The target is an OmpR/PhoB-type domain-containing protein from Vibrionales.

Target sequence: MNHTIDFSGLLIDTNSRTITNQQGNRIALRPQVLSVLCLLVENIGKPITKEHIIDVCWDGELSSPHALANVIYNLRNVFARLRTPHIQILTVTKFGYALSIKEGVLV

Starting antibody Fv, with the heavy and light chains each numbered sequentially: VH: QVQLVQSGAEVKKPGASVKVSCKASGYTFDYDEINWMRQAPGQGLEWMGWIQEVSGGTTYADKFQGRVTFTLDTSISTAYMELSRLRSDDTAVYYCARTDDDFSTPAYWGQGTLVTVSS VL: DVVMTQSPLSLPVTLGQPASISCRSSQSVLLDEELTQLHWYLQKPGQSPQLLIYLASKRFSGVPDRFSGSGSGTDFTLKISRVEAEDVGVYYCMQNLHEPYTFGQGTKLEIK

Computed backbone of the complex, before any changes:
Amino acid sequence: MNHTIDFSGLLIDTNSRTITNQQGNRIALRPQVLSVLCLLVENIGKPITKEHIIDVCWDGELSSPHALANVIYNLRNVFARLRTPHIQILTVTKFGYALSIKEGVLV
Amino acid sequence: QVQLVQSGAEVKKPGASVKVSCKASGYTFDYDEINWMRQAPGQGLEWMGWIQEVSGGTTYADKFQGRVTFTLDTSISTAYMELSRLRSDDTAVYYCARTDDDFSTPAYWGQGTLVTVSS
Amino acid sequence: DVVMTQSPLSLPVTLGQPASISCRSSQSVLLDEELTQLHWYLQKPGQSPQLLIYLASKRFSGVPDRFSGSGSGTDFTLKISRVEAEDVGVYYCMQNLHEPYTFGQGTKLEIK
Repeated sequence: MNHTIDFSGLLIDTNSRTITNQQGNRIALRPQVLSVLCLLVENIGKPITKEHIIDVCWDGELSSPHALANVIYNLRNVFARLRTPHIQILTVTKFGYALSIKEGVLV
Repeated sequence: QVQLVQSGAEVKKPGASVKVSCKASGYTFDYDEINWMRQAPGQGLEWMGWIQEVSGGTTYADKFQGRVTFTLDTSISTAYMELSRLRSDDTAVYYCARTDDDFSTPAYWGQGTLVTVSS
Repeated sequence: DVVMTQSPLSLPVTLGQPASISCRSSQSVLLDEELTQLHWYLQKPGQSPQLLIYLASKRFSGVPDRFSGSGSGTDFTLKISRVEAEDVGVYYCMQNLHEPYTFGQGTKLEIK
């Protein structure tokens, strides 16, 4: 069974819990980080509410008060390490988060 | 509590290779990275790349691509940096340093390893 | 490569007086409009670098509150409100948004 997701030049392997860029740089992701990433990738460009992310990724209940914010922090650093400035996670104030692909930005 | 202890000073001839070890204690290898930097005598710091502790995934700075290799031995919690085809301008103190996700930058540094390349 | 330019390169300071170090990056080090990937290190004589300030303004564990960082985008400042003898060494700013990660040239702080 294929457990890979390809988006914007990045390859997510859900079996090994890794993300790899086209240069072959590979980063292993914590399970919760991968879960949130997959949800955001499924909804590229669409803001997703905090409540919905919590429902899907934490089964409605955060493991700690700041768990979602910490996951978003980690994901931002992952994209920086993969040299993908065209991929951003944006905070949508009083709503949630969006994974955005910047048009016209060279990778 | 987190400690990185590096191997001792080395003297090498041009054209040789050197392998510096960095033994970690006070934590278990996980999703963080070991970075390698160097500092030539009287000079600033230069980043060489990183290796992720849990996966062995690497990035090398372009300047060192093809001459440097990072490896791990997880059974003894040790990271290695090997630099080949040494030149006199590779004389430097080499540092390993652990990035911590909480701080987004190398937070815990080894004591440094002097590598001298005599021409 | 992102060039990190520090000023001054040599900083003699009277014990107990404030000190200020400037760092300018040739490109923005702001990640996702939120996280400033600019950090400050101190290298005391004969020692390895130690983290002082991360993400432009946050103090690392155990760093005294007389150290503070500020700035945005490309212009950053490290301040010491009252210099003590143990503050002697070379201060480096560092960015890790753009590969290769790069350091400033260093600012040598001395007690005069």

All the structures and binding outcomes here are computed predictions, and none comes from a laboratory measurement.

Is it true, as a colleague suspects, that heavy Ser104→Trp binds the target more poorly than the starting design? No, it is predicted to bind more strongly. In CDR-H3, the serine hydrogen-bonds to target Asn77, whereas the tryptophan lies against Tyr73, Asn74 and Asn77 of a target helix, and light Leu31 also comes to rest on target Asn77. The broad ring probably covers surface that serine leaves open. This variant becomes the running best.

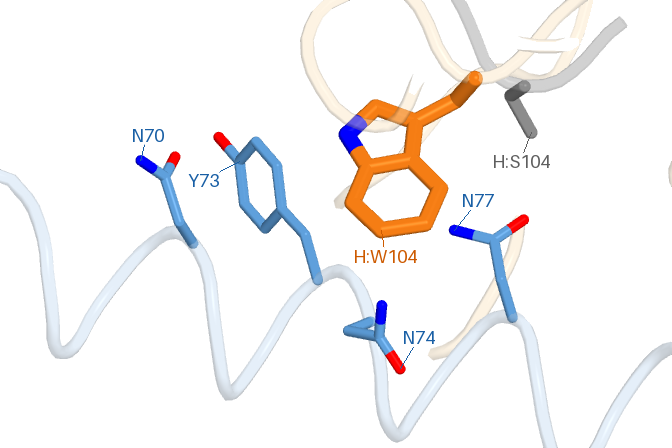
Heavy Ser104→Trp, with the old side chain in gray, the new one in orange, and target Asn70, Tyr73, Asn74 and Asn77 in blue. Here and below, any dashes link polar atoms that lie close in one sampled model; the discussion ignores those that don't recur across predictions.

Would you class heavy Ser55→Asp as affinity-enhancing, affinity-reducing or neutral? Affinity-reducing in the prediction, and severely so. This CDR-H2 serine hydrogen-bonds through its backbone to target Arg26. With aspartate, the antibody cannot be placed reliably on the target, so there are no new contacts to interpret. Perhaps a carboxylate is hard to accommodate so close to the target strand, even with an arginine nearby. Serine stays.

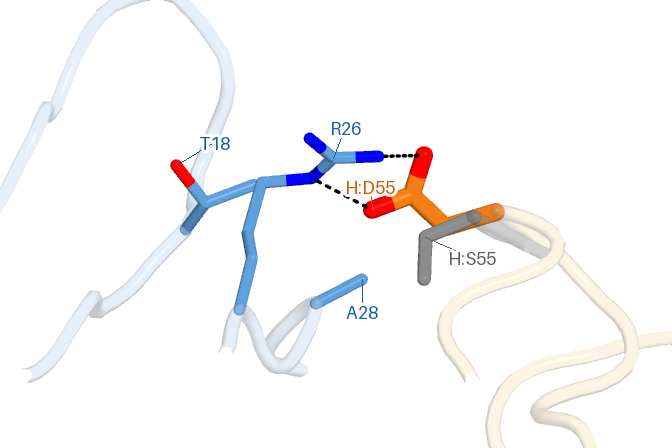
Heavy Ser55→Asp, shown with target Thr18, Arg26 and Ala28.

Would swapping the running best for light Leu35→Ile improve our binder? No, it is predicted to be a lateral change. Leucine in CDR-L1 touches target Tyr73 and Arg76, while isoleucine, equally hydrophobic but branched nearer the backbone, keeps only Tyr73. The contact with the arginine seems to matter little from this position, and the replacement is not carried forward.

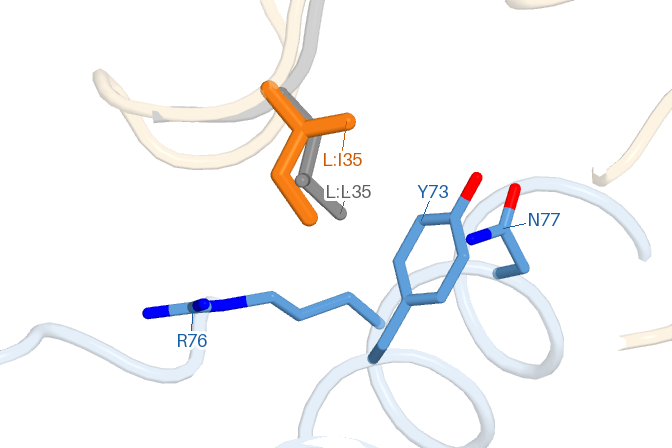
Light Leu35→Ile beside target Tyr73, Arg76 and Asn77.

Would heavy Phe103→Arg bind more weakly than the running best, or more strongly? More strongly, by the prediction. The CDR-H3 phenylalanine has no lasting contact with the target, and the arginine only grazes target Tyr73. Elsewhere, heavy Thr59 picks up a hydrogen bond to target Asn25, and light Leu31 leaves target Asn77. These contacts hardly explain the gain, though a polar residue may suit the spot better than an unused hydrophobic ring. The running best takes on the arginine.

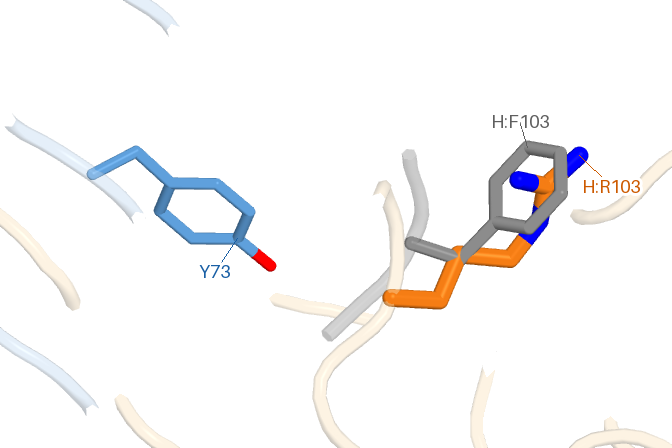
Heavy Phe103→Arg, shown with target Tyr73.

Does light Glu34→Asp improve binding, or is it a liability? It is a predicted liability. In the running best, this CDR-L1 glutamate forms a salt bridge with target Arg76 and a hydrogen bond to target Thr91. Aspartate holds neither, probably because the same charge on a shorter side chain cannot reach. Hydrogen bonds also vanish from heavy Tyr31 to target Arg17 and from light Asp32 to the backbone of target Ile89, although light Leu31 and Gln37 gain contact with target Asn77. We keep glutamate.

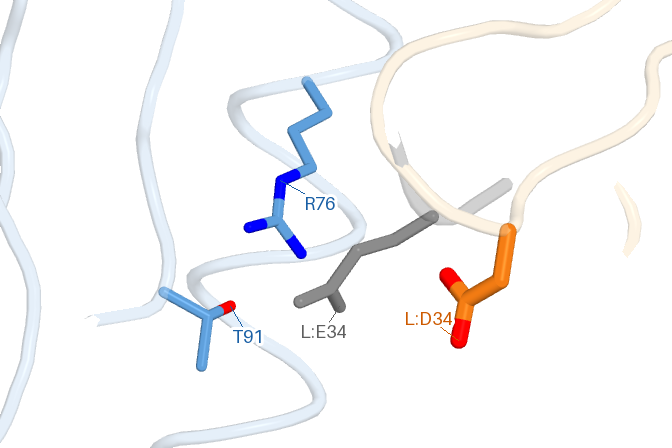
Light Glu34→Asp, with target Arg76 and Thr91.

Suppose a colleague expects light Leu35→His to weaken binding: would you agree? The prediction says otherwise, giving stronger binding. Histidine rests on target Tyr73 and gives up leucine's contact with Arg76. Around it, light Leu31 meets target Tyr73, and light Gln37 hydrogen-bonds to target Tyr73 and Asn77. In exchange, heavy Asp102 loses its backbone hydrogen bond to target Tyr73, and light Leu31 and Asp32 part from target Ala80 and Gln88, respectively. Isoleucine has the same direct partner without any benefit, so histidine's polarity, or its effect on its neighbours, may be what counts. It joins the running best.

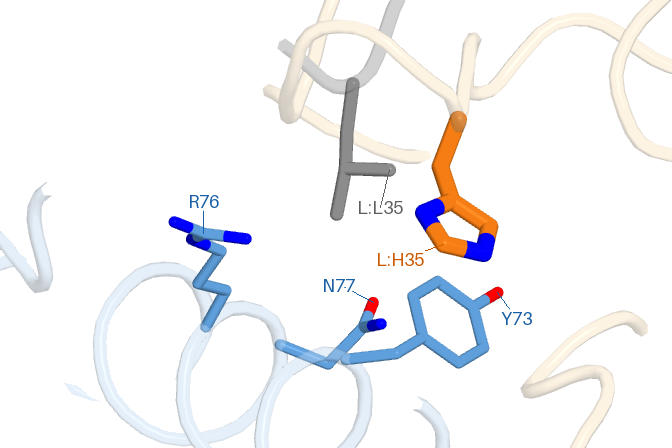
Light Leu35→His beside target Tyr73, Arg76 and Asn77.

Where does heavy Tyr31→Lys belong: among replacements that raise affinity, lower it or leave it alone? It lowers predicted affinity sharply. The CDR-H1 tyrosine lies across target Ala28, Leu29 and Arg30, while lysine scarcely reaches Arg30 and brings a like charge toward it. Heavy Gln52 also loses its hydrogen bond to the backbone of target Ala28, and heavy Thr58 and Thr59 lose theirs to target Asn25. New contacts from heavy Val54, heavy Trp104 and light Tyr101 do not compensate. The ring appears to steady this whole side of the interface, and it stays.

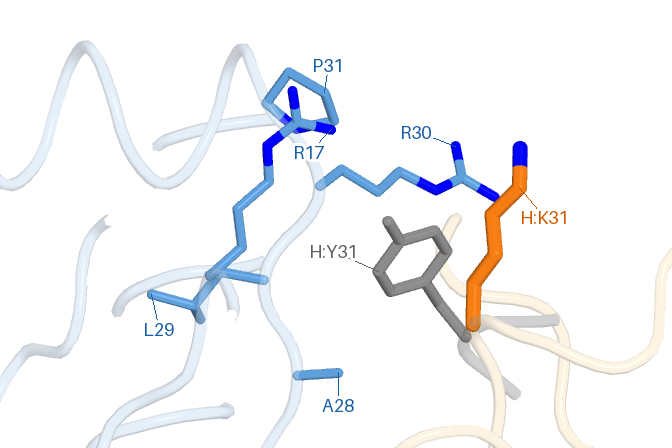
Heavy Tyr31→Lys, with target Arg17, Ala28, Leu29, Arg30 and Pro31.

Would we gain by trading the running best for light Leu31→Asp? No, the prediction is a large setback. This CDR-L1 leucine sits against target Tyr73 and Arg76, and the aspartate variant yields no trustworthy bound arrangement. A likely reason is that the tyrosine ring and the arginine's hydrocarbon stem need a nonpolar partner, which a short, charged side chain cannot be. Leucine is retained.

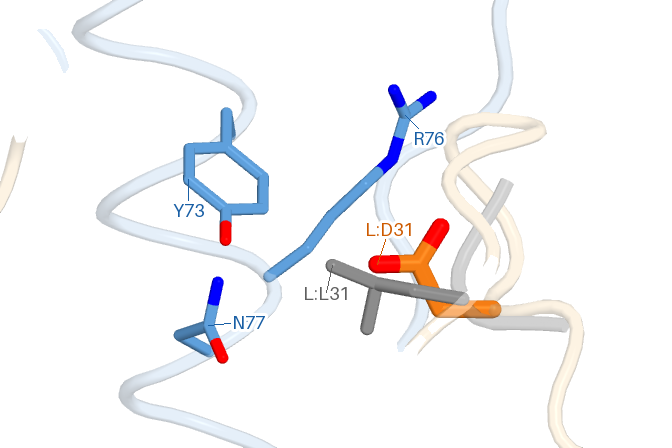
Light Leu31→Asp, laid onto the earlier design's pose, with target Tyr73, Arg76 and Asn77.

Should heavy Arg103→Ser bind more weakly or more strongly than the running best? Probably neither, as the two are predicted to be roughly equal. The arginine by now hydrogen-bonds to target Tyr73 through its backbone, whereas serine only brushes that residue. The backbone of heavy Asp102 gains a bond to the same tyrosine, and light Gln37 loses one. This step suggests that the earlier gain here owes more to removing phenylalanine than to adding a positive charge. Arginine remains.

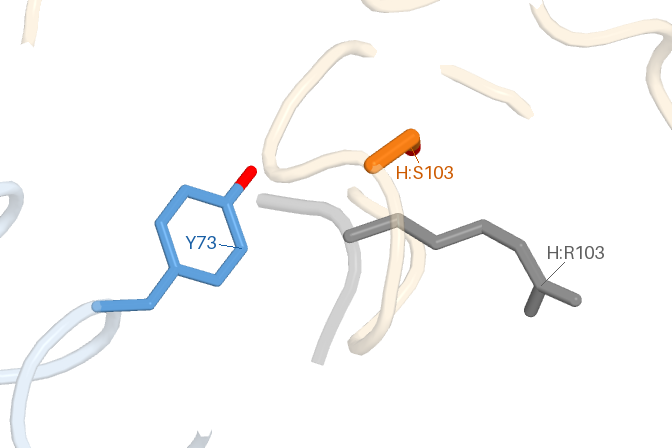
Heavy Arg103→Ser, shown with target Tyr73.

Is heavy Val54→Met a help to binding, or a liability? Neither, for it is modelled as neutral. Valine in CDR-H2 just skims target Ala28, and the longer methionine settles against it. Heavy Ser55 adds contacts with target Arg26 and Ala28, and light Tyr101 hydrogen-bonds to target Arg81, while light Gln37 loses its bond to target Tyr73. Extra contact need not mean better predicted binding, and valine stays.

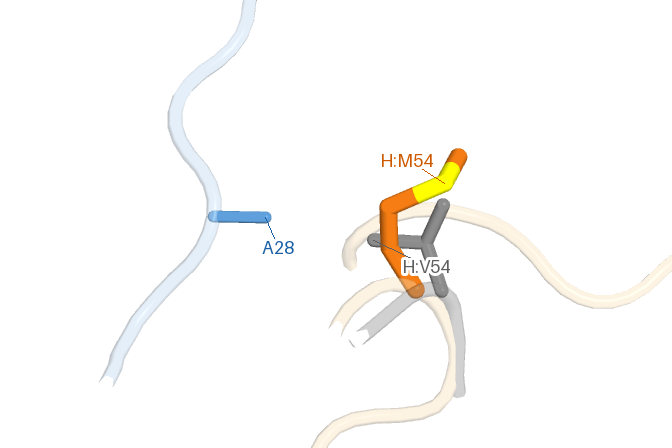
Heavy Val54→Met beside target Ala28.

If a colleague tells you that heavy Glu33→Phe binds more poorly than the running best, does the claim hold? No, its computed binding is stronger. The CDR-H1 glutamate lies against target Arg81 and forms a salt bridge with it, whereas phenylalanine leans on target Ile27. Heavy Trp104 gains a hydrogen bond to target Asn74 and light Tyr101 gains one to target Arg81, while light Gln37 loses its bond to target Tyr73. Covering the hydrophobic isoleucine plausibly outweighs a salt bridge, whose partners must shed water to pair. Phenylalanine is carried forward.

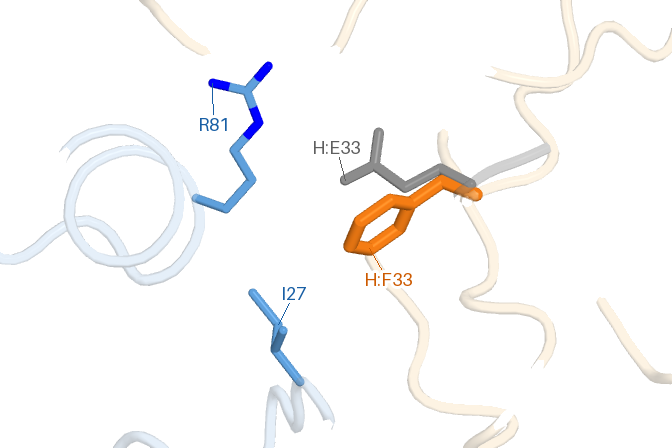
Heavy Glu33→Phe, with target Ile27 and Arg81.

How would you classify heavy Thr58→Arg: enhancing, reducing or neutral for affinity? Neutral, according to the prediction. Both residues hydrogen-bond to target Asn25 through the CDR-H2 backbone, which presumably explains why so different a side chain changes so little. The running best keeps threonine.

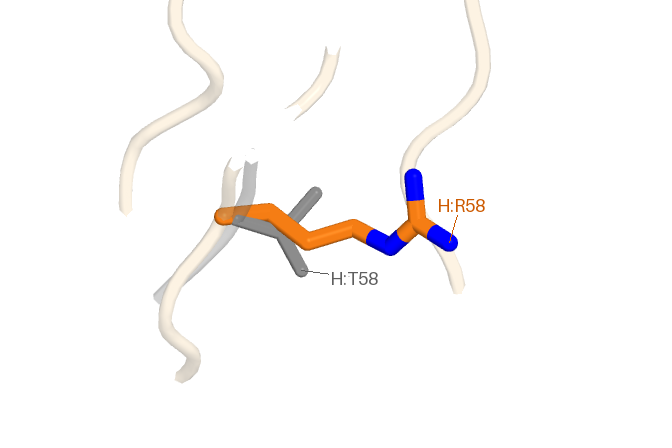
Heavy Thr58→Arg, with no target residue close enough to be drawn.

Would light Tyr101→Glu be an improvement on the running best? No, it is a sideways move in predicted binding. The CDR-L3 tyrosine hydrogen-bonds to target Arg81, which the shorter glutamate hardly touches despite its complementary charge. A salt bridge appears between heavy Asp30 and target Arg30 and may offset the loss. Tyrosine stays in place.

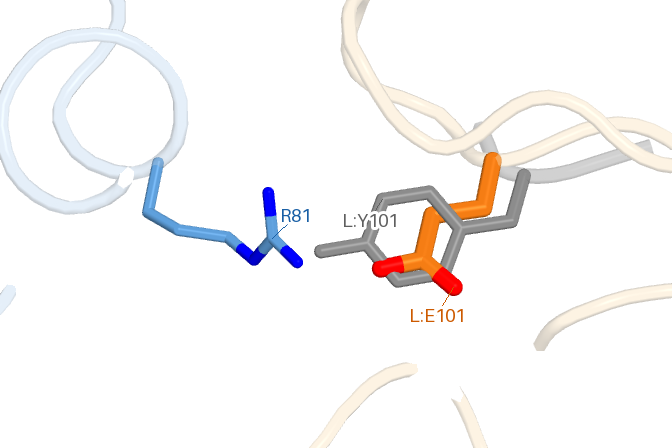
Light Tyr101→Glu, shown with target Arg81.

Do you expect weaker or stronger binding from heavy Thr59→Val? Most likely neither, since the prediction is about level. The CDR-H2 threonine hydrogen-bonds to target Asn25, and valine, similar in shape but without the hydroxyl, simply rests against it. That bond therefore looks dispensable, but this step brings no gain and threonine is kept.

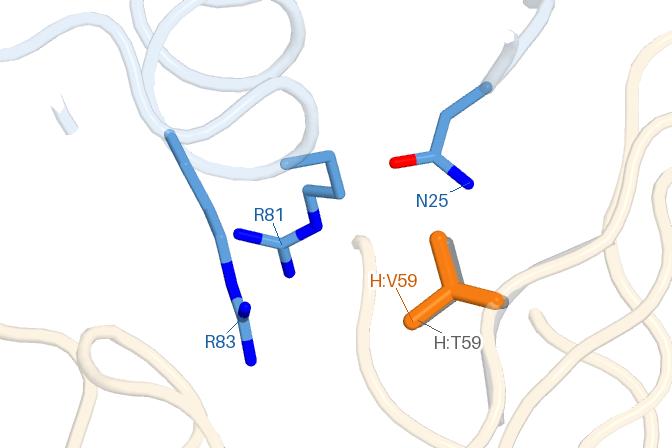
Heavy Thr59→Val, with target Asn25, Arg81 and Arg83.

Does light His35→Asn improve binding or harm it? Neither, as its predicted effect is neutral. Asparagine lies against target Tyr73 just as histidine does. With asparagine matching histidine, and isoleucine only matching leucine, the position seems to favor polarity without requiring a ring. Histidine remains.

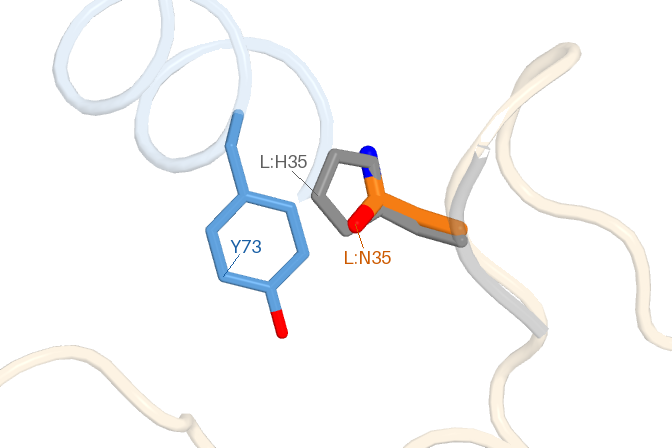
Light His35→Asn beside target Tyr73.

The best design overall is heavy Glu33→Phe/Phe103→Arg/Ser104→Trp with light Leu35→His. It ranks far above the start in predicted binding, and its interface is modelled with confidence.

Its sequence: VH: QVQLVQSGAEVKKPGASVKVSCKASGYTFDYDFINWMRQAPGQGLEWMGWIQEVSGGTTYADKFQGRVTFTLDTSISTAYMELSRLRSDDTAVYYCARTDDDRWTPAYWGQGTLVTVSS VL: DVVMTQSPLSLPVTLGQPASISCRSSQSVLLDEEHTQLHWYLQKPGQSPQLLIYLASKRFSGVPDRFSGSGSGTDFTLKISRVEAEDVGVYYCMQNLHEPYTFGQGTKLEIK

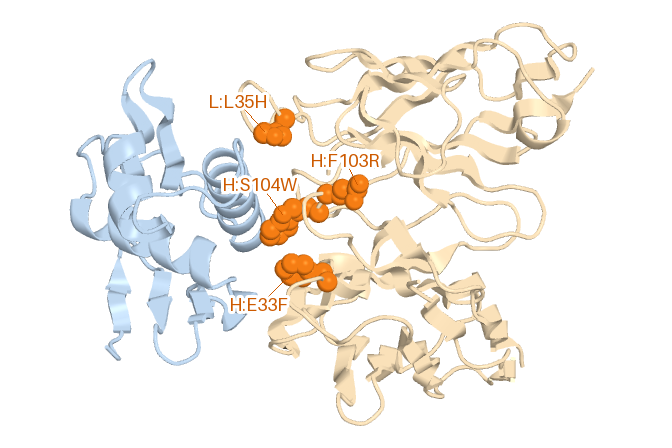
The whole final complex, with the target in pale blue, the binder in pale orange and the side chains that differ from the start as orange spheres.

What, then, does this target want from a binder? Along the target helix from Tyr73 to Arg81, the predictions favor a large aromatic residue at heavy 104, a nonpolar one at light 31 and a polar one such as histidine or asparagine at light 35. Along the target strand and loop from Ile27 to Arg30, they favor aromatic rings at heavy 31 and 33, alongside heavy Trp50 and Gln52. Acidic residues complete the modelled interface, with heavy Asp101, light Asp32 and light Glu99 pairing with target Arg30, Arg76 and Arg83, respectively, though no step tests those pairs.

The predictions tolerate the alternatives tried at heavy 54, 58 and 59 and light 101, and they accept arginine or serine at heavy 103, where phenylalanine fares less well. They disfavor shortening light Glu34 to aspartate, and they weigh heavily against lysine at heavy 31 and aspartate at heavy 55 or light 31. Even on this arginine-rich surface, they favor covering its nonpolar patches over placing an acid near every positive charge.